# Reading a minibinder's interface with a bacterial cupin

A tyrosine stands in a short helical stretch near the end of the target's chain, offering a ring to pack against and a hydroxyl for hydrogen bonding. It belongs to a bacterial cupin type-2 domain-containing protein, against which we rank variants of a 78-residue minibinder. Every structure and outcome here is a computed prediction, untested by experiment.

Target: MDYINKEDIRSLLNEGCESRQLLNDENSESRRVTITEVHLKPGYSQPRHIHDTSEQIWYALKGTGLLLLADNNEKKFSAGDVVRFSSGEVHGLLNDSDEEFVYISVTTPPINFRYAYKEEK

Starting binder: NLDVDAIAAEAAGKSRAGQRAVLKEHPRQLDRLLANNEPPDPKFWQSEQTKVVPIPPSPLVPRIKSALEQVDALIDAL

Folding the sequences together gives this model.
Amino acid sequence: MDYINKEDIRSLLNEGCESRQLLNDENSESRRVTITEVHLKPGYSQPRHIHDTSEQIWYALKGTGLLLLADNNEKKFSAGDVVRFSSGEVHGLLNDSDEEFVYISVTTPPINFRYAYKEEK
Amino acid sequence: NLDVDAIAAEAAGKSRAGQRAVLKEHPRQLDRLLANNEPPDPKFWQSEQTKVVPIPPSPLVPRIKSALEQVDALIDAL
């Protein structure tokens, strides 16, 4: 069993974006998933990208964001909703609202997200 | 849609709250344009497991950024 106190959760940081590392290979014995909680400020975005082998599940907790999809497609993604991206599926995110957007991300197989962030705390 | 003077004219004659609502809508539209037209930094968002989707360079990007700065300045003046 791995029990992680909220005070021990570390974050990866960019301007306007915080990714709380809820569960990974640094704070658990799990080797099957990475779980993150992402906070995105108004006007900030994550670029369109793919993961070669991992699928991702996003569960929106707060606010409304805009999914950035293949072929310049876009879709609203609101608190309470769930989206799943297959491996190779294009996904990105823009917070085009006036409030913070928060979602949970589950990634399997695991990915170390340090490549996408400038700082850790 | 990048004409800051037209945005200011649209807000004219409204209450302070109405002016803020008009002005705040335009930064959101500009943020969408920027997200779809600005190439991501190739030093980030790439690894063995992750590939960024390329965006061709656009001459609109400097104009979008300038418009965002001007609209933010109008909002700050309220």

The binder's second helix lies near target Leu94, Asp96 and Asp98. A loop then passes target Tyr115, and a short strand pairs with the target's backbone around Ile50. Each round makes substitutions in the incumbent, the best binder so far, and is judged against it.

## Round 1: R28E

Binder Arg28, in the second helix, rests on target Asp96 and forms a salt bridge with Asp98. What does reversing its charge do?

Prediction: Computed binding goes down, and no reliable pose emerges. The two aspartates probably repel glutamate.

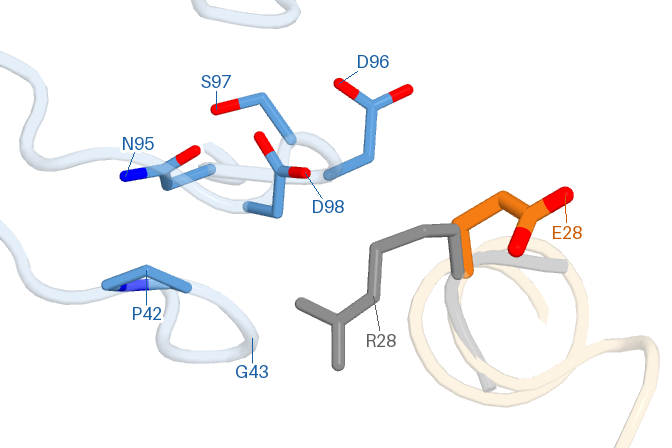
R28E near target Asp96 and Asp98, with the old side chain gray, the new one orange and target residues blue. Here and below, any dashes link polar atoms that lie close in one sampled model; only those that persist from model to model count as bonds in the text.

## Round 2: V52Y + V53T

Binder Val52 touches target Pro47, while Val53 meets target Arg48 and Val90 and pairs backbones with Arg48. How do tyrosine and threonine fare?

Prediction: The pair is strongly disfavored by the calculation, and the binder cannot be placed with confidence. Bulk at 52 or polarity at 53 could be responsible.

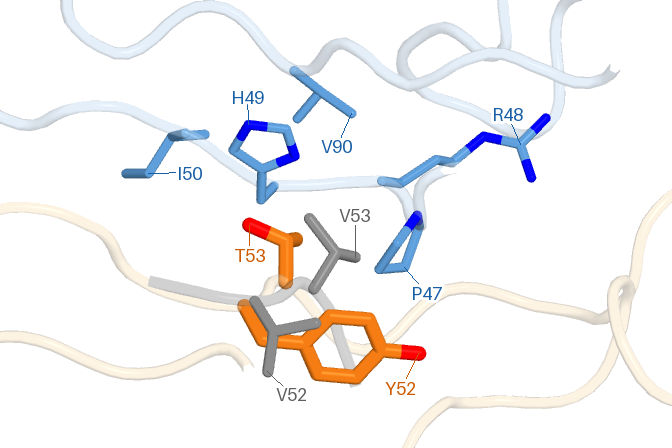
V52Y + V53T beside target Pro47, Arg48 and Val90.

## Round 3: K51R

In the binder's strand, Lys51 lies against target Ile50, pairs with its backbone and forms a salt bridge with Asp52. What follows from arginine?

Prediction: Computed binding is essentially unchanged, so the start stays incumbent. Arginine keeps these contacts, as suits another long, positive side chain.

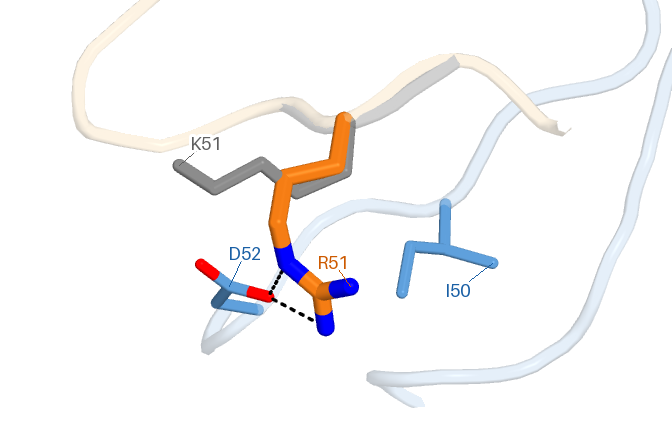
K51R beside target Ile50 and Asp52.

## Round 4: F44Y

Phe44, in the binder's loop, leans on target Lys118. Does adding a hydroxyl matter?

Prediction: The substitution is predicted to be tolerated, without advantage. Tyr44 still meets Lys118, and a new backbone hydrogen bond with target Ala116 brings no evident gain.

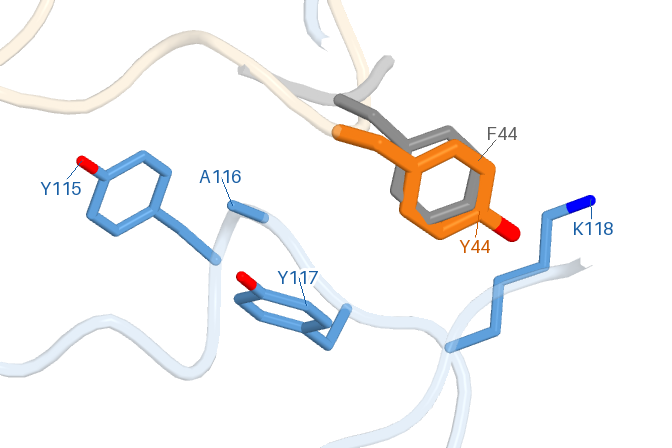
F44Y with target Ala116 and Lys118.

## Round 5: P27R

Pro27, in the binder's second helix, has no lasting contact with the target. What happens with arginine there?

Prediction: Computed binding goes up sharply, and this variant becomes the incumbent. Arg27 only grazes target Asp98, so contacts explain little. Proline lacks a backbone amide hydrogen and restricts local geometry, so removing it may let the helix settle better.

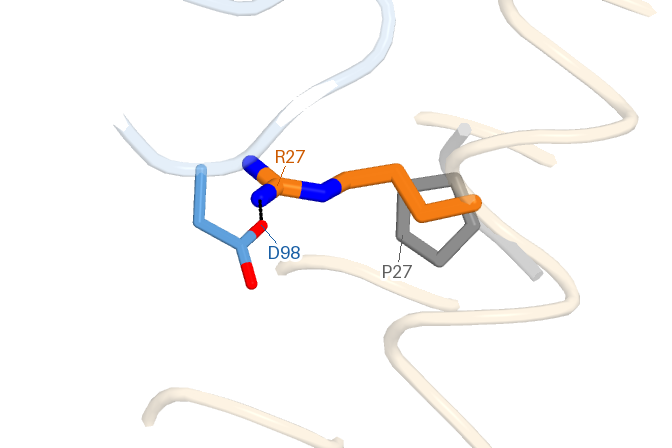
P27R near target Asp98.

## Round 6: F44R

Binder Phe44 still rests against target Lys118. How does arginine compare with the ring?

Prediction: It is predicted to weaken binding and is not kept. Arg44 touches target Ala116, Tyr117 and Lys118, while binder Trp45 loses a backbone hydrogen bond to target Tyr115. Positive charge beside a lysine may outweigh the broader contact.

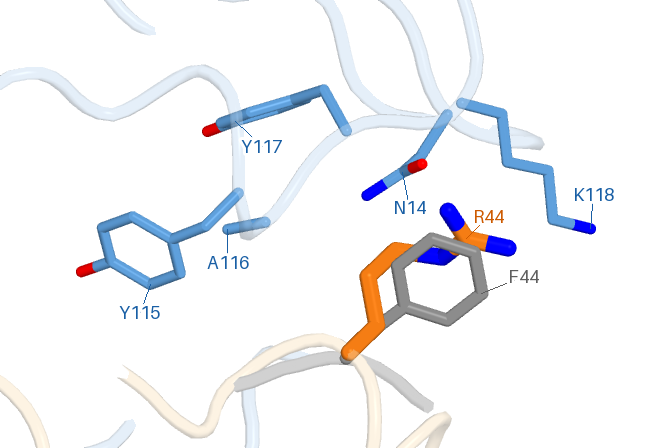
F44R alongside target Ala116, Tyr117 and Lys118.

## Round 7: R32A + T50G

Arg32, in the binder's helix, covers target Leu66 and Leu94 and forms a salt bridge with Glu74. Thr50, in its strand, nestles among target His49, His51 and Tyr115, hydrogen bonding to His51 and Tyr115. What if both are trimmed?

Prediction: This is predicted to be severely damaging, leaving no dependable pose. Lost packing and polar bonds are likely causes, and glycine may loosen the strand, but neither substitution is tested alone.

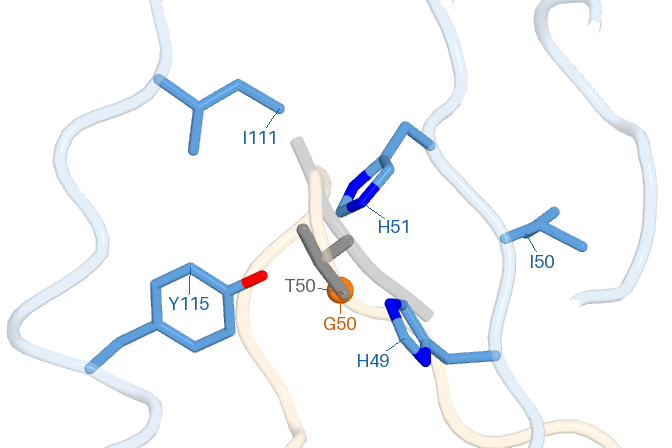
T50G among target His49, His51 and Tyr115.

## Round 8: W45S

Trp45, in the binder's loop, spreads over target Gln46, Pro47, His49 and Ala116 and pairs backbones with Tyr115. What does a small serine do here?

Prediction: Computed binding holds about level, and the incumbent stays. Ser45 makes no persistent contact, while binder Phe44 shifts from target Lys118 to Pro47 and Ala116. That neighboring ring may compensate.

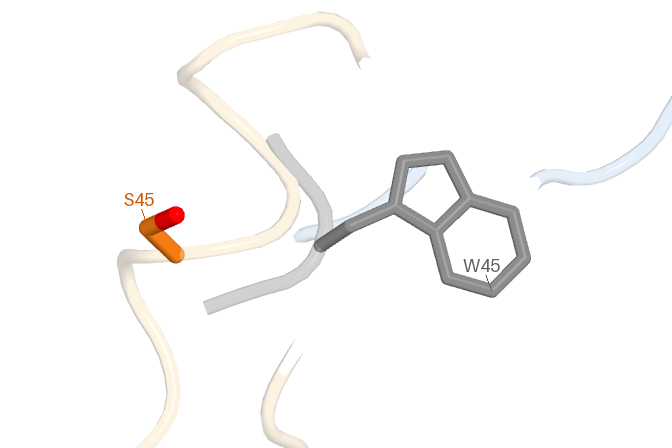
W45S, with the old binder laid onto the new pose and no target residue near enough to draw.

## Round 9: F44M + K51M

Binder Phe44 touches target Lys118, and binder Lys51 engages target Ile50 and Asp52. How does methionine serve at both positions?

Prediction: The pair is predicted to be tolerated, though it is not carried forward. Met44 meets target Tyr117 and Lys118 and bonds to the backbone of Ala116. Met51 keeps its packing and backbone bond with Ile50, suggesting that the lost salt bridge is dispensable.

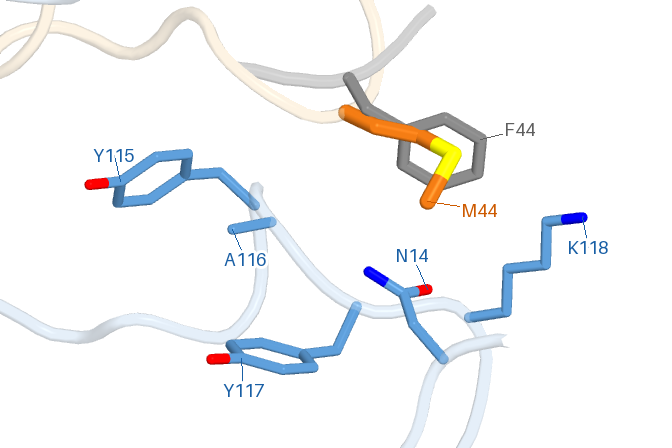
F44M next to target Ala116, Tyr117 and Lys118.

## Round 10: R28F + V52M

Binder Arg28 now lies on target Asp96 and hydrogen bonds to its backbone, while binder Val52 touches target Pro47. What comes of phenylalanine and methionine?

Prediction: Computed binding goes down steeply, with no trustworthy placement. Phenylalanine cannot replace arginine's side-chain hydrogen bond, and methionine may crowd the strand. Either could be the cause.

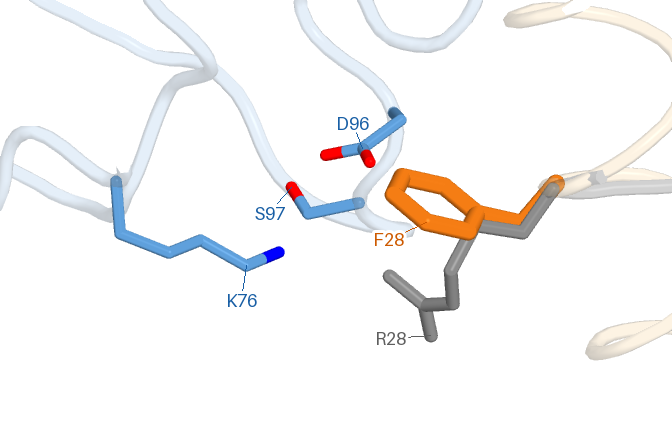
R28F near target Lys76, Asp96 and Ser97, with the variant laid onto the earlier design's pose.

## Round 11: K51F

Binder Lys51 lies along target Ile50 and offers its charge to Asp52. What changes with an aromatic ring?

Prediction: The calculation neither favors nor disfavors it, so lysine stays. Phe51 touches both residues and keeps the backbone pairing, which probably matters more than charge here. Binder Arg32 switches its salt bridge from target Glu74 to Asp96.

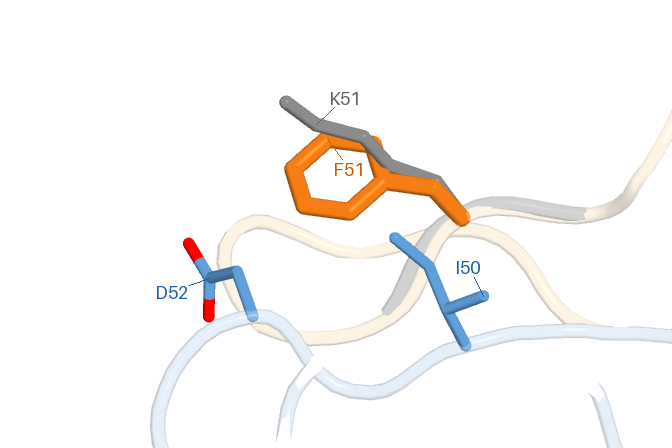
K51F beside target Ile50 and Asp52.

## Round 12: D31V + W45R

Asp31, in the binder's helix, touches target Leu94, and binder Trp45 covers the patch around target Pro47 and Ala116. Where do valine and arginine leave us?

Prediction: Computed binding scarcely moves, and neither is kept. Val31 reaches target Gly43, Leu94 and Asp96, whereas Arg45 only brushes target Tyr115. Both could be neutral, or a gain could mask a loss.

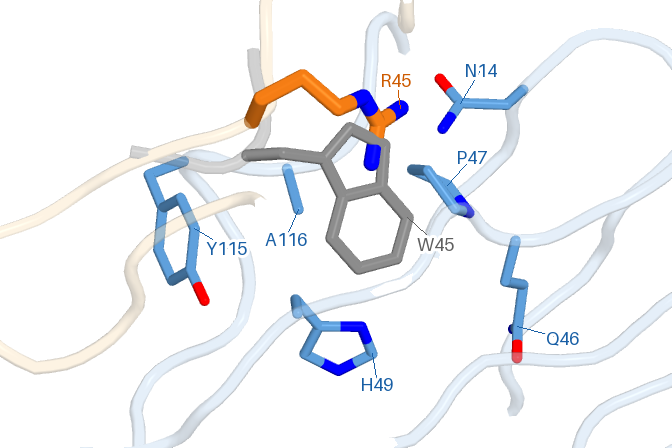
W45R with target Pro47, His49, Tyr115 and Ala116.

## Round 13: R28E + F44Q

Binder Arg28 bonds to the backbone of target Asp96, and binder Phe44 meets target Lys118. How do glutamate and glutamine perform together?

Prediction: They are predicted to weaken binding greatly, and the pose is uncertain. Repulsion at 28 would agree with round 1, though glutamine may contribute.

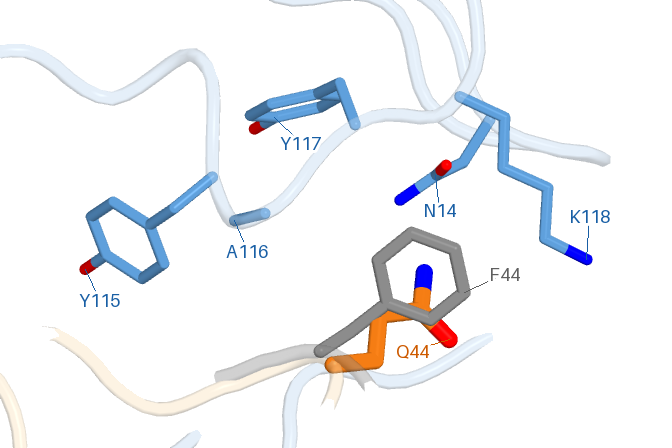
F44Q near target Tyr117 and Lys118.

## Round 14: Q49D + P56K

Binder Gln49 touches target Ile111 and hydrogen bonds to the backbones of Pro110 and Asp52. Binder Pro56 has no regular partner. What does charging these loop positions do?

Prediction: The pair is predicted to be tolerated, leaving the incumbent in place. Asp49 retains only the backbone pairing with Asp52, and Lys56 finds no steady partner. The glutamine side chain seems to add little.

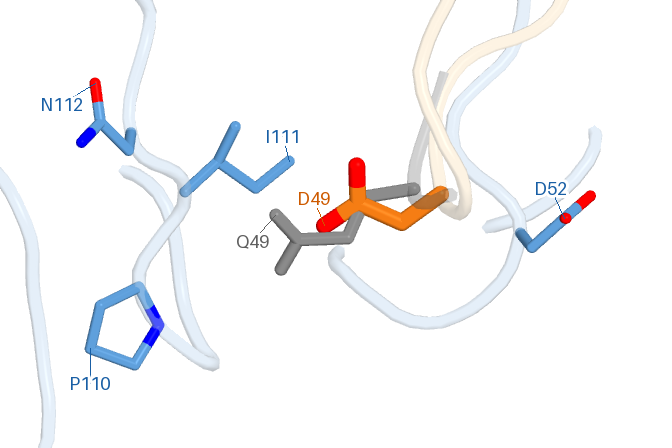
Q49D with target Asp52, Pro110 and Ile111.

## Round 15: Q46N

The binder's own Gln46, in the loop, just skims target Tyr115. Does shortening it make a difference?

Prediction: Computed binding stays much the same, as does the incumbent. Asn46 also skims Tyr115. Binder Trp45 loses its backbone bond to that tyrosine, apparently at little cost.

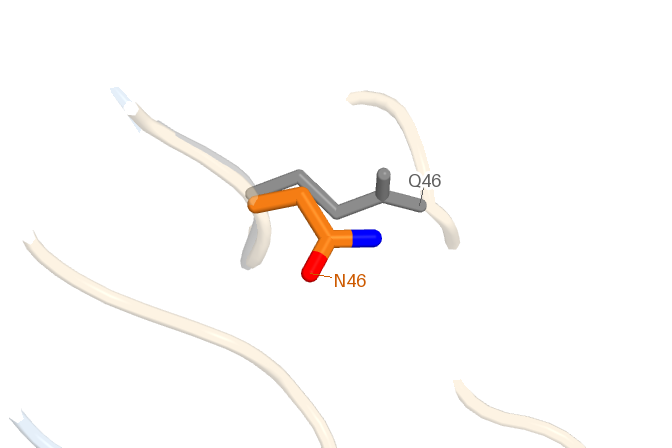
Q46N, with no target residue close enough to draw.

## Round 16: R27Q + D31W

Binder Arg27 grazes target Asp98, and binder Asp31 rests on target Leu94. What do glutamine and tryptophan do in this helix?

Prediction: The pair is predicted to be highly advantageous and gives a new incumbent. Trp31 spans target Pro42, Gly43, Leu94 and Asp96, while Gln27 has no stable contact. Binder Arg32 moves its salt bridge from target Glu74 to Asp96. A broad ring plausibly suits this largely nonpolar patch and removes a negative charge near Asp96, though tryptophan's effect is not isolated.

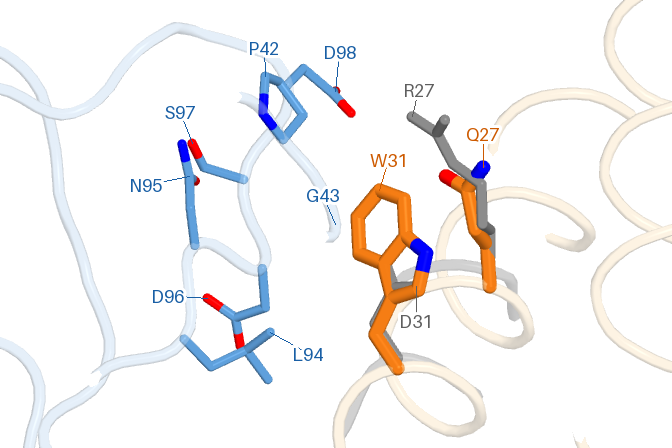
R27Q + D31W with target Pro42, Gly43, Leu94, Asp96 and Asp98.

## Round 17: W31Y + S47L

Binder Trp31 stretches from target Pro42 to Asp96, and Ser47, in the binder's loop, touches target Tyr115. How do tyrosine and leucine compare?

Prediction: They are disfavored by the calculation and set aside. Tyr31 keeps the patch except for Pro42, Leu47 adds target Phe113, and binder Arg32 loses its bridge to Asp96. The smaller ring may cover too little, or leucine may shift the loop.

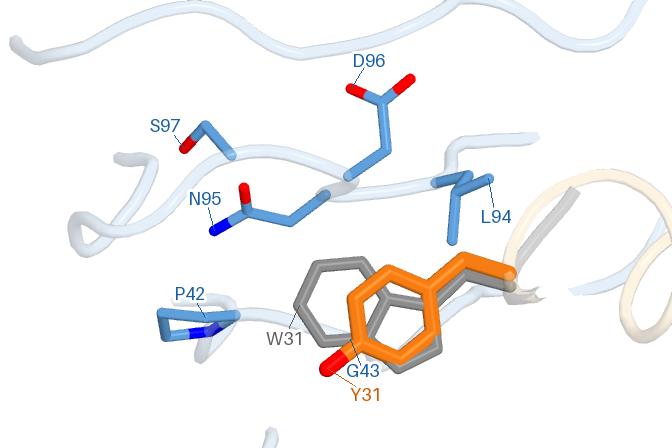
W31Y near target Pro42, Gly43, Leu94 and Asp96.

## Round 18: K24L + W31K

Lys24, in the binder's helix, forms a salt bridge with target Asp98, while binder Trp31 covers the patch around target Leu94. What follows from leucine at 24 and lysine at 31?

Prediction: Computed binding goes down by a large margin. Leu24 hardly reaches Asp98, and Lys31 touches only target Gly43. The lost salt bridge and the lost ring packing may both contribute.

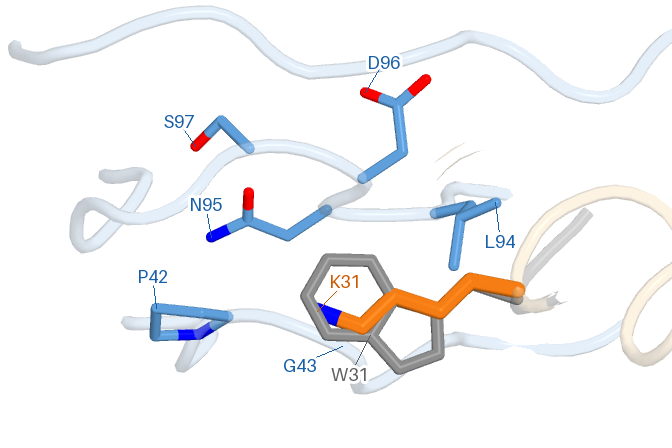
W31K near target Pro42, Gly43 and Leu94.

## The resulting design

The best design overall comes from round 16. It differs from the start by P27Q + D31W and is strongly favored over it by the calculation.

Final binder: NLDVDAIAAEAAGKSRAGQRAVLKEHQRQLWRLLANNEPPDPKFWQSEQTKVVPIPPSPLVPRIKSALEQVDALIDAL

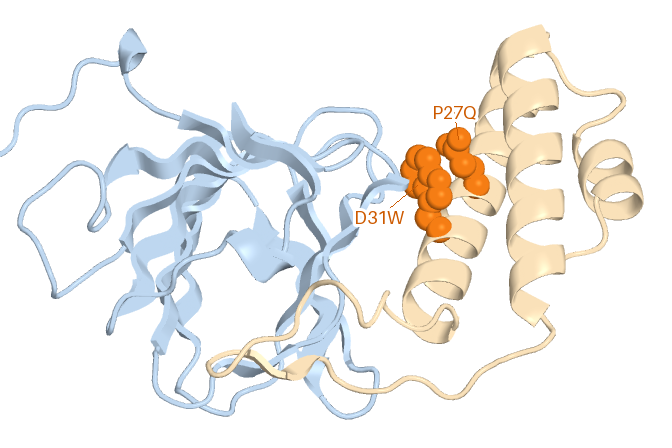
The whole final complex, with the target pale blue, the binder pale orange and side chains that differ from the start as orange spheres.

## What does this target want from a binder?

In the binder's helix, the predictions favor tryptophan at 31, over target Pro42, Gly43 and Leu94. Around it they favor positive side chains at 24, 28 and 32, facing target Asp96 and Asp98, although only 28 is tested alone. They disfavor an acid at 28 and proline at 27, a position that seems to need no target contact.

Along the binder's strand, they favor keeping the backbone pairing with target Arg48, Ile50 and Asp52, together with the compact, branched Thr50, Val52 and Val53. Stripping 50, enlarging 52 or making 53 polar looks risky, though that evidence comes from paired substitutions.

Binder positions 45, 46, 49, 51 and 56 are predicted to tolerate the changes tried, however extensive some of their contacts look. At 44, beside target Lys118, the predictions favor an aromatic or hydrophobic side chain over a positive one.